# Redesigning an antibody against a BLUF blue-light sensor

The target is a BLUF protein from Rhodobacterales, a member of a family that senses blue light through a bound flavin. The sequence used here may be just one domain of the protein.

Target sequence: MSELMTISYRSLARLREPSSQLQAILEESRQRNDELGVTGILLFDGTYFMQTIEGPVEATASVFARIVEDGRHDDVVPFGVAKIAKRAFPDWTMELIGPEVTADIVPDMEEFDFTDRRLRLVHKAVKKIAA

The binding site spans strands, helices and loops, with hydrophobic side chains lying close to charged ones. The binder is an antibody Fv, made of heavy and light variable domains.

Starting design: VH: EVKLVESGGGLVQPGGSLKLSCATSGFHFSLFPMYWVRQNSEKRLEWVAFIYSNGSKTFYADIVKGRFTISRDNAKNTLYLQMSRLKSEDTAMYYCTRHSRIIEEDDGDYDTLEDWGQGTLVTVSA VL: DIQMTQTTSSLSASLGDRVTISCRASQDIEDDLNWYQQKPDGTVKLLIFYADRLQSGVPSRFSGSGSGTDYSLTISNLEQEDIATYFCQQLDGYIVTFGGGTKLEIL

This is the structural model for those sequences.
């Protein structure tokens, strides 16, 4: 039996064609995460990403290692790293929250880092949108 | 198991330099921000320096700013503190500590200095 | 900056006693307070986080309480291994502030 882990991070997006690249990121993430038993969310405000991934410890660390090497962003700063008893997003292999909704949830994403304690509130807001 | 081991302390004259190291194991070092915290002869604890998990930003207590440099090598799982222009008031036991965020789904996010090394003693004396 | 005050610097008690160590913040810190134990050999361990949450592996005879500016650490049924100095700590962004410590001795 594998323990569960969560990893959240903020990064600077490096997208030349945001619409098509976001679609590709979402499709690639869903396929990879489904194969590895990983779930999560991806927020994009037009400039920055914020993502949470969760799953078995080794699988989640493996997915994060691939995320760090992805050329479609840089300045990856992880935060919210913990072992968890249950997933926040058990039904989502990955869901993308676009710029308009993300701006309402995290209007100052540029300033968001590990010193910011709003991650749980961000997750709650995302869950309300899905309901 | 989490392990942090400081080294590089010693006796140095005022104006001298030292480089401290903190070797880590038992956790994914590159995921965690790190602190240096020191304890002086009066047993008071004070933070010295702080570094992001990827090393992109560093922060310093005012009393060491410009004299100390925190750095990390994530490939070697090692934290560093370069100390220069040392003063007698820098005499202390220096600890490396792991900053951890605890997530409680119903309560919120909390920050701790969850893991501490054993410390390395720096003595600045003429 | 926020200042953390532990007015009792030293405290003596007998085995089996119940002791309470106080910590005061210069402003409301909304329960964002941690407690640490430093053994005589210098080893430091996290005991309590968020004012009253027990860290994994810490004996249940340790408990925390308080709110606003006033916080306490209580040790019930004192044991020899509890000889240590106890520090409260808060964190504001990346700025860490510790209390001055309370040294506990067992008679």
């Amino acid at each position: 039996m594998s323990e569960l882990m969560t990893i959240s991070y903020r990064s600077l997006a490096r997208l030349r064609e945001p619409s098509s690249q976001l679609q590709a990121i979402l499709e690639e993430s869903r396929q990879r995460n489904d194969e590895l038993g990983v779930t999560g969310i991806l927020l994009f405000d037009g400039t920055y990403f914020m993502q949470t991934i969760e799953g078995p410890v080794e699988a989640t660390a493996s997915v994060f290692a691939r995320i760090v090497e992805d050329g479609r962003h840089d300045d990856v700063v992880p935060f919210g790293v913990a072992k968890i008893a249950k997933r926040a997003f058990p039904d989502w292999t990955m869901e993308l929250i676009g710029p308009e909704v993300t701006a309402d949830i995290v209007p100052d994403m540029e300033e968001f880092d590990f010193t910011d304690r709003r991650l749980r509130l961000v997750h709650k807001a995302v869950k309300k949108i899905a309901a | 198991e989490v392990k942090l081991v400081e080294s590089g302390g010693g006796l140095v004259q005022p104006g001298g330099s030292l480089k401290l190291s903190c070797a880590t194991s038992g956790f994914h070092f590159s995921l965690f921000p790190m602190y240096w915290v020191r304890q002086n002869s009066e047993k008071r604890l004070e933070w010295v320096a702080f570094i992001y998990s990827n090393g992109s930003k560093t922060f310093y207590a005012d009393i060491v700013k410009g004299r100390f440099t925190i750095s990390r090598d994530n490939a070697k799982n090692t934290l560093y503190l370069q100390m220069s222009r040392l003063k007698s008031e820098d005499t202390a036991m220096y600890y490396c500590t792991r900053h951890s965020r605890i997530i409680e789904e119903d309560d919120g996010d909390y920050d701790t200095l969850e893991d501490w090394g054993q410390g390395t003693l720096v003595t600045v004396s003429a | 900056d926020i200042q953390m005050t532990q007015t009792t610097s030293s405290l003596s008690a007998s085995l089996g006693d119940r002791v309470t160590i106080s910590c005061r913040a210069s402003q409301d810190i909304e329960d964002d307070l941690n407690w640490y134990q430093q053994k005589p050999d210098g080893t430091v361990k996290l005991l309590i986080f968020y004012a009253d949450r027990l860290q994994s592996g810490v004996p249940s005879r340790f408990s925390g309480s308080g709110s606003g500016t006033d916080y306490s650490l209580t040790i019930s049924n004192l044991e020899q291994e509890d000889i240590a100095t106890y520090f409260c700590q808060q964190l504001d962004g990346y700025i860490v502030t510790f209390g001055g410590g309370t040294k506990l001795e067992i008679l």

Residues are numbered sequentially along each chain, without a standard antibody scheme. At the start, heavy L31 rests against target I7, F64 and V81, while heavy P33, F50 and Y52 gather around target F114. Heavy CDR-H3 reaches target G80 and the loop carrying D116 and R117, and light D32 forms a salt bridge with that arginine.

All structures and changes in binding described here are computational predictions, with no measurement to confirm them. Each variant is built on the running best and compared with it.

## Heavy D109->K

Q: What happens when heavy D109->K reverses a charge in CDR-H3?

A: The variant ranks far worse, and the starting design stays. The aspartate lies against target R117, whereas the lysine only grazes target D116. The pose shifts, and although heavy R101 gains a salt bridge to target D116, contacts with target F114 and V76 are lost. A positive charge probably suits this arginine-bearing surface poorly.

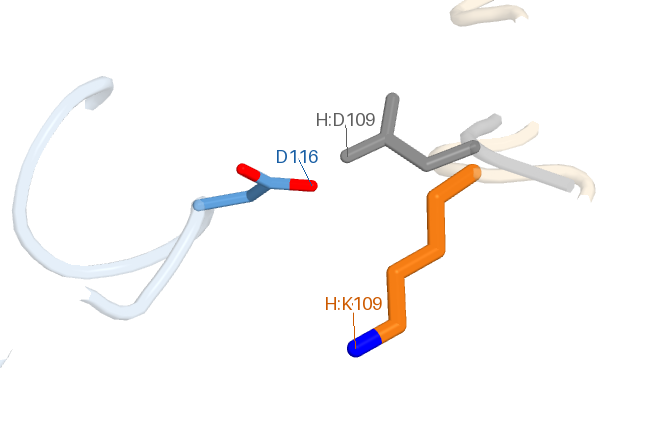
Heavy D109->K near target D116, with the old binder laid onto the new pose, the old side chain in gray, the new one in orange and the target residue in blue. In every panel, a dashed line is a polar contact in that particular model; the description keeps to bonds found in a majority of the models.

## Light Y94->F

Q: Does removing a hydroxyl from CDR-L3 with light Y94->F matter?

A: The ranking is essentially unchanged, so the mutation is not adopted here. Either ring makes only glancing contact with target T115, which suggests the hydroxyl has little to do at this interface.

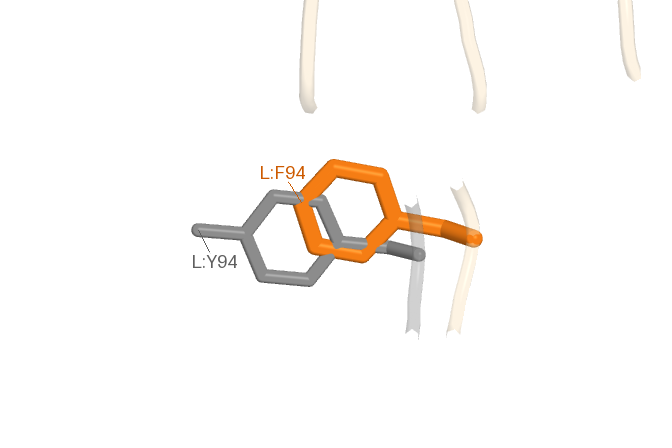
Light Y94->F, with no target residue close enough to draw.

## Heavy I103->P

Q: How does CDR-H3 respond to heavy I103->P?

A: This variant ranks far lower and is dropped. The isoleucine sits against target G80, where the lack of a side chain lets a hydrophobic group approach the backbone. With proline, the complex cannot be modelled reliably, so there are no new contacts to compare. Proline may restrict the loop's shape as well as removing that packing.

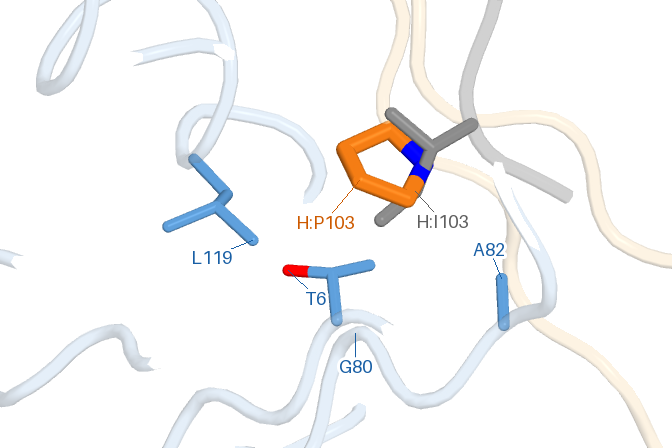
Heavy I103->P with target T6, G80, A82 and L119.

## Heavy P33->A

Q: What does heavy P33->A do in CDR-H1?

A: It ranks about level with the starting design, which remains the running best. Alanine touches target F114 as proline does, and heavy H99 now meets that ring too. Elsewhere, heavy R101 loses both a hydrogen bond to the target D116 backbone and its close approach to the like-charged target R117, while heavy D109 stops packing against R117. These gains and losses may cancel.

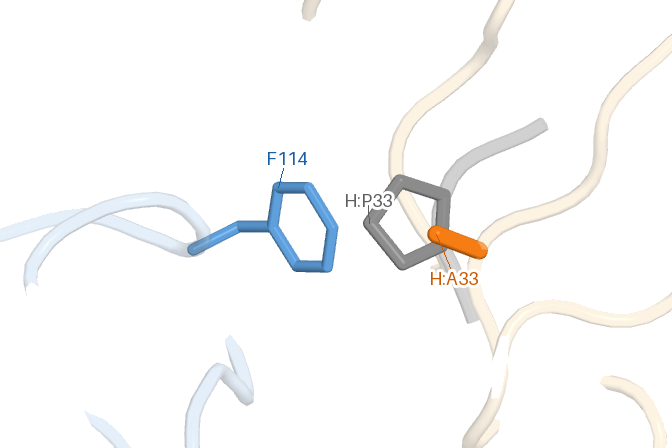
Heavy P33->A beside target F114.

## Heavy N54->G / heavy I103->V

Q: What comes of shrinking side chains in CDR-H2 and CDR-H3 with heavy N54->G / heavy I103->V?

A: The pair is predicted to impair binding and is not kept. Heavy N54 hydrogen-bonds to the backbone of target V76, and heavy I103 contacts target G80. Neither replacement maintains a contact with the target, though heavy H99 gains one with target F114. Both new residues may be too short, but their effects cannot be separated.

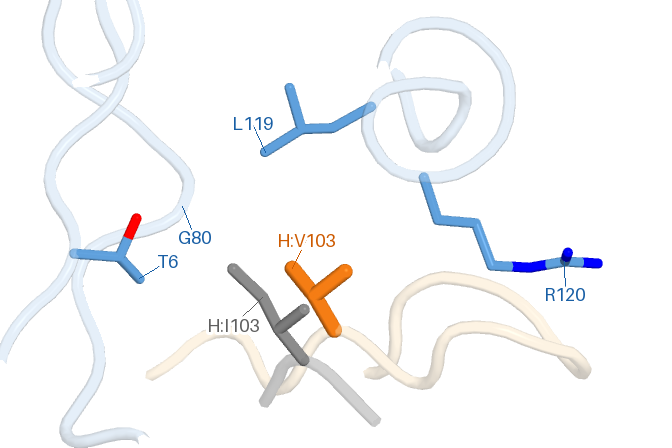
Heavy I103->V with target T6, G80, L119 and R120.

## Heavy D111->Y

Q: What if heavy D111->Y exchanges a CDR-H3 acid for an aromatic ring?

A: The variant is predicted to bind more tightly and becomes the running best. The aspartate's salt bridge with target R117 gives way to a tyrosine that lies against R117 and hydrogen-bonds to the target D116 backbone.

The neighbours adjust too. The backbone of heavy D109 gains a hydrogen bond to target R117. Heavy R101 trades its bonds to the backbone of target F114 and D116 for one to target G80, and no longer sits close to the positive charge of R117. Added packing and reduced repulsion plausibly outweigh the lost salt bridge.

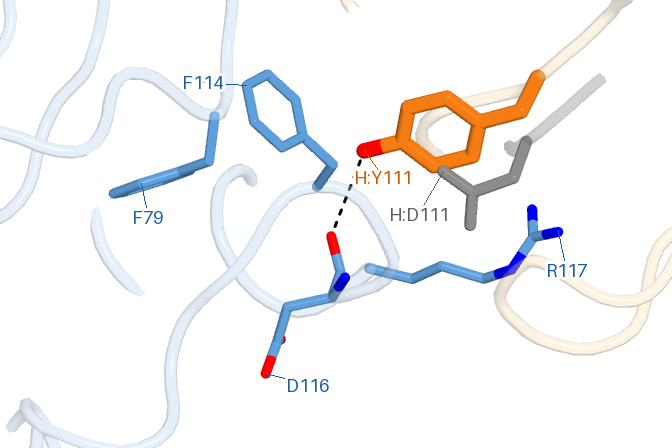
Heavy D111->Y with target F79, F114, D116 and R117.

## Heavy F50->M / heavy S53->Y

Q: How does CDR-H2 fare with heavy F50->M / heavy S53->Y?

A: The variant ranks lower, and both mutations are left behind. In the running best, heavy F50 only brushes target F114, while heavy S53 rests against it. Afterwards, the methionine and heavy H99 pack against F114, and the tyrosine contacts target V76 and P78, hydrogen-bonding to the V76 backbone. These contacts look favorable and do not explain the result.

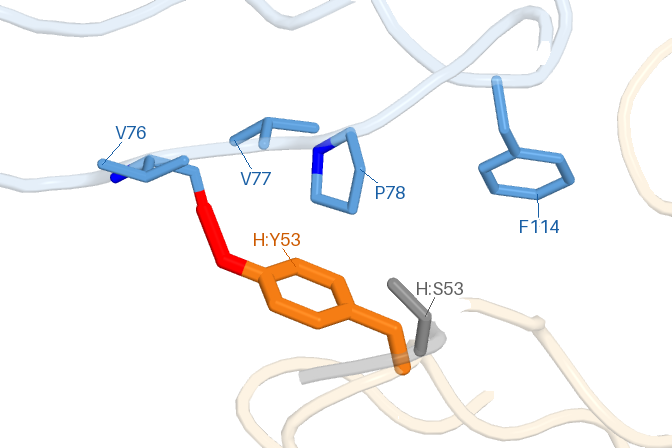
Heavy S53->Y with target V76, V77, P78 and F114.

## Heavy G108->T

Q: What is the effect of adding a side chain to CDR-H3 with heavy G108->T?

A: Binding is predicted to weaken, so glycine stays. Both residues only skim target R120. The variant gains backbone hydrogen bonds from heavy R101 and I103 to target K83, plus a salt bridge from heavy E114 to the same lysine, so the contacts do not account for the decline. The loop may need a backbone shape that glycine adopts more easily.

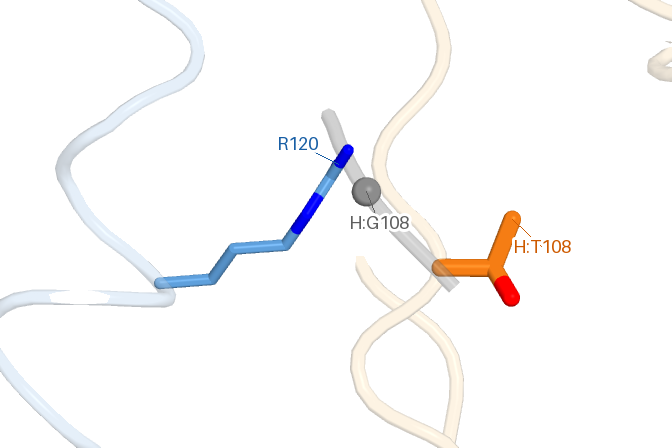
Heavy G108->T near target R120.

## Heavy R101->T / light Y94->F

Q: What happens when heavy R101->T / light Y94->F changes CDR-H3 and CDR-L3 together?

A: The pair is predicted to improve binding, and both mutations join heavy D111->Y in the running best. Heavy R101 contacts target G80 and A82 and hydrogen-bonds to the G80 backbone, whereas threonine hardly reaches that stretch. Light F94, like the tyrosine, just grazes target T115. The gains are at target R120, which now packs with heavy I103 and forms a salt bridge with heavy D109.

Removing a bulky positive residue may let the loop settle against R120. The neutral result for light Y94->F alone points toward the heavy mutation, but that comparison uses a different background, so the credit stays with the pair.

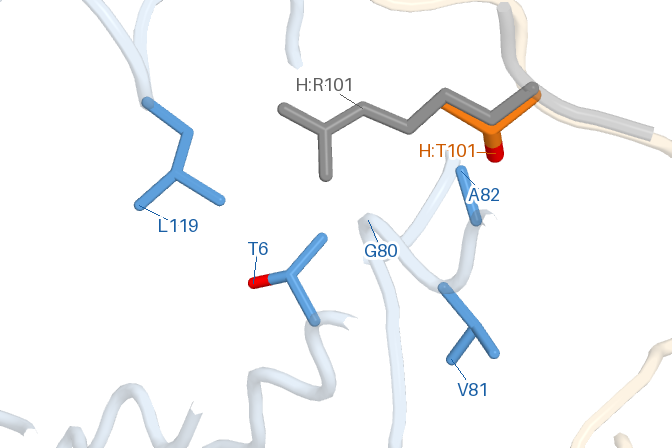
Heavy R101->T with target T6, G80, V81, A82 and L119.

## Heavy I103->E

Q: How does an acid fare in CDR-H3 with heavy I103->E?

A: It ranks worse, and isoleucine is retained. Heavy I103 now nestles against target A82 and R120. Glutamate contacts target I84 and R120 and makes a salt bridge with the arginine, while heavy T101 picks up target A82. The new charge pair may not repay the cost of drawing a carboxylate out of water into a partly hydrophobic spot.

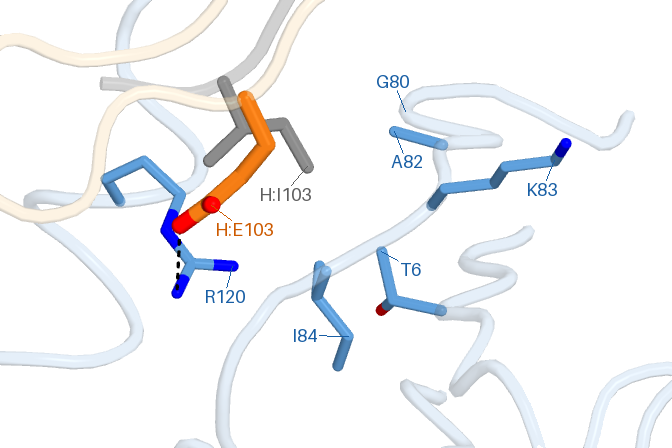
Heavy I103->E with target residues including A82, I84 and R120.

## Heavy I103->D

Q: And what about the shorter acid, heavy I103->D?

A: This variant is also predicted to bind more weakly and is set aside. Aspartate touches target I84 and pairs with target R120, but lacks isoleucine's packing against A82 and R120. Heavy T101 again meets target A82. Heavy F50 loses its packing with target F114, heavy Y111 its hydrogen bond to the F114 backbone, and heavy E105 its salt bridge with target K86. Both acids suggest that hydrophobic fit matters more here than charge pairing.

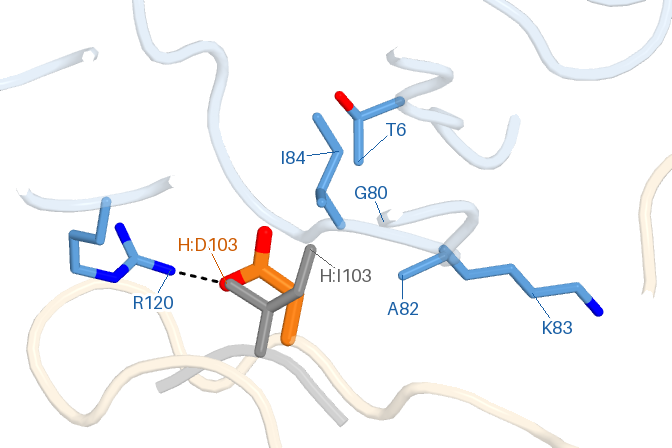
Heavy I103->D with target residues including A82, I84 and R120.

## Heavy T112->Y

Q: What does a larger CDR-H3 side chain do in heavy T112->Y?

A: The variant ranks higher and takes over as the running best. Neither threonine nor tyrosine holds a lasting contact with the target. Elsewhere, heavy D109 gains a backbone-to-backbone hydrogen bond with target R117, and heavy E105 stops packing against target K86. Any benefit is probably indirect, perhaps through the shape of the loop.

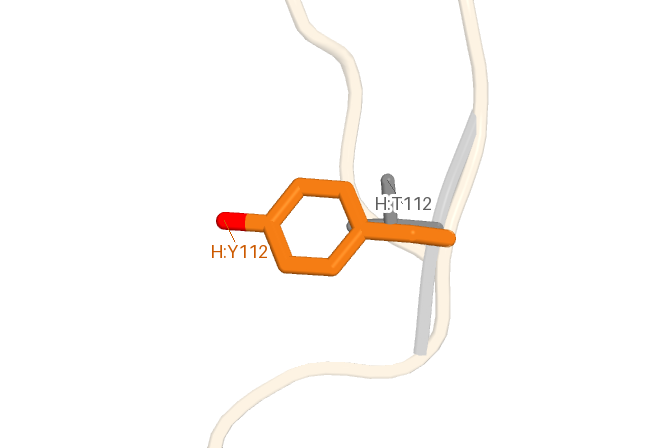
Heavy T112->Y, with no target residue near enough to show.

## Heavy H28->Y / light L91->D

Q: What follows from altering CDR-H1 and CDR-L3 with heavy H28->Y / light L91->D?

A: The pair ranks far worse and is discarded. In the running best, heavy H28 hydrogen-bonds to target E58 and leans on target A61, while light L91 has only marginal contact with target R117. The variant yields no dependable binding pose. Tyrosine may fit poorly against the helix, or aspartate may disturb the antibody's own packing, but neither can be singled out.

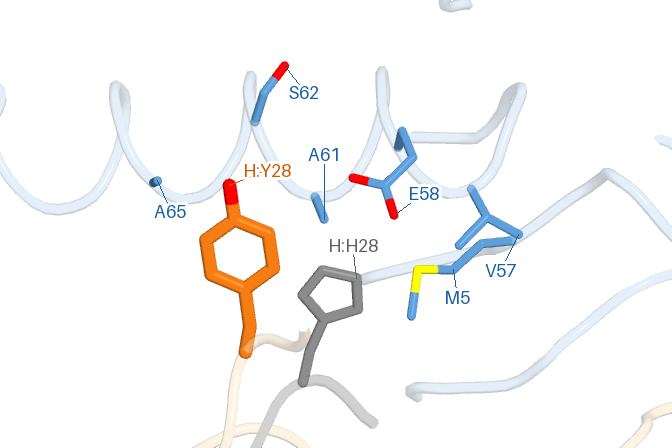
Heavy H28->Y with target M5, V57, E58, A61, S62 and A65.

## Heavy D109->Y

Q: How does another acid-to-aromatic swap in CDR-H3, heavy D109->Y, turn out?

A: It is predicted to impair binding greatly, so aspartate stays. Heavy D109 has a backbone hydrogen bond with target R117 and both packing and a salt bridge with target R120. Tyrosine instead lies against target G80 and L119, and heavy I103 also loses R120. Since lysine fares badly here too, a small acid appears well matched to the nearby arginines.

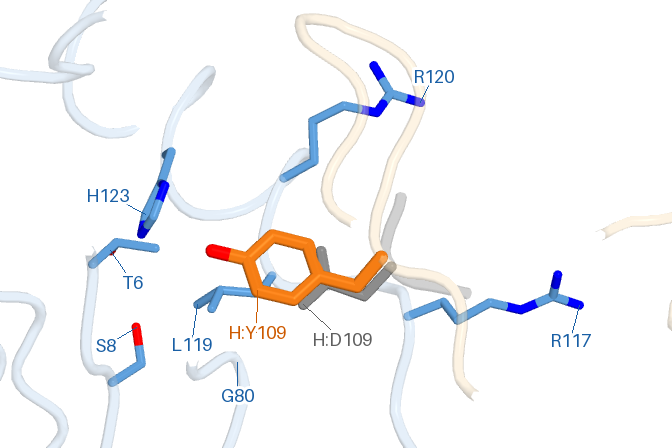
Heavy D109->Y with target residues including G80, R117, L119 and R120.

## Heavy Y52->H / heavy S53->D

Q: What does heavy Y52->H / heavy S53->D do to CDR-H2?

A: The variant ranks much lower, leaving the running best unchanged. Before the change, heavy Y52 sits against target F114 and heavy S53 against target P78. Afterwards, the antibody's placement is too uncertain to read contacts from. A more polar, charged loop may suit these nonpolar partners poorly, though either mutation could be responsible.

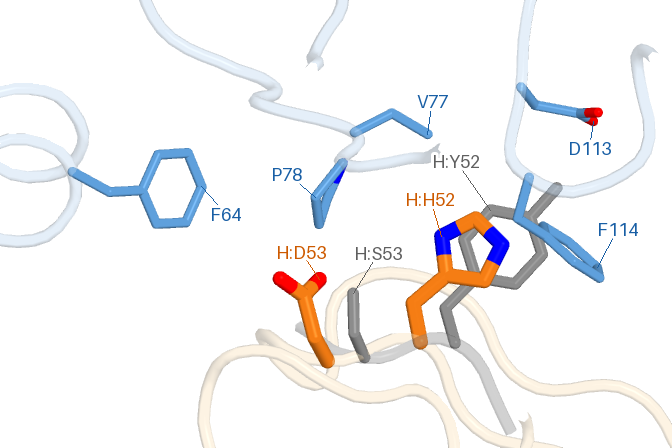
Heavy Y52->H / heavy S53->D with target F64, V77, P78, D113 and F114.

## The resulting design

The best design overall carries heavy R101->T / heavy D111->Y / heavy T112->Y / light Y94->F. It ranks far better than the start, and its interface is predicted with confidence.

Final design: VH: EVKLVESGGGLVQPGGSLKLSCATSGFHFSLFPMYWVRQNSEKRLEWVAFIYSNGSKTFYADIVKGRFTISRDNAKNTLYLQMSRLKSEDTAMYYCTRHSTIIEEDDGDYYYLEDWGQGTLVTVSA VL: DIQMTQTTSSLSASLGDRVTISCRASQDIEDDLNWYQQKPDGTVKLLIFYADRLQSGVPSRFSGSGSGTDYSLTISNLEQEDIATYFCQQLDGFIVTFGGGTKLEIL

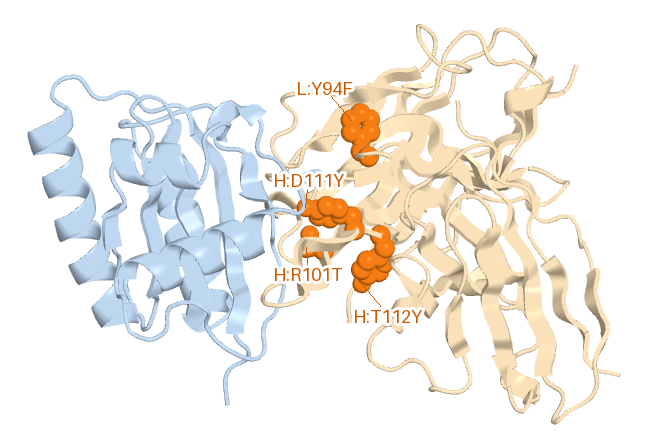
The whole final complex, with the target in pale blue, the binder in pale orange and the side chains that differ from the start as orange spheres.

## What this target wants from a binder

The predictions favor nonpolar cover for the target's hydrophobic patches. Heavy L31 meets target M5, I7, F64 and V81, and heavy P33, F50, Y52 and H99 surround target F114, with alanine tolerated at heavy position 33. Alongside them, heavy H28 hydrogen-bonds to target E58 and heavy N54 to the target V76 backbone.

Around the target's arginines, the preferred chemistry depends on position. The best model pairs a small acid, heavy D109, with target R120, and light D32 with target R117. Yet heavy position 103 favors hydrophobic isoleucine, and heavy position 111 favors tyrosine, which lies along target F114 to D116 and bonds to their backbone. Glycine at heavy 108, tyrosine at heavy 112 and threonine at heavy 101 (introduced with light F94) seem to help indirectly.

The predictions argue against lysine or tyrosine at heavy 109, proline or acids at heavy 103, and threonine at heavy 108. They also disfavor the paired mutations involving CDR-H2, and heavy H28->Y / light L91->D. An extra salt bridge or hydrogen bond is not enough to recommend a mutation here, since several variants gain one and still rank lower.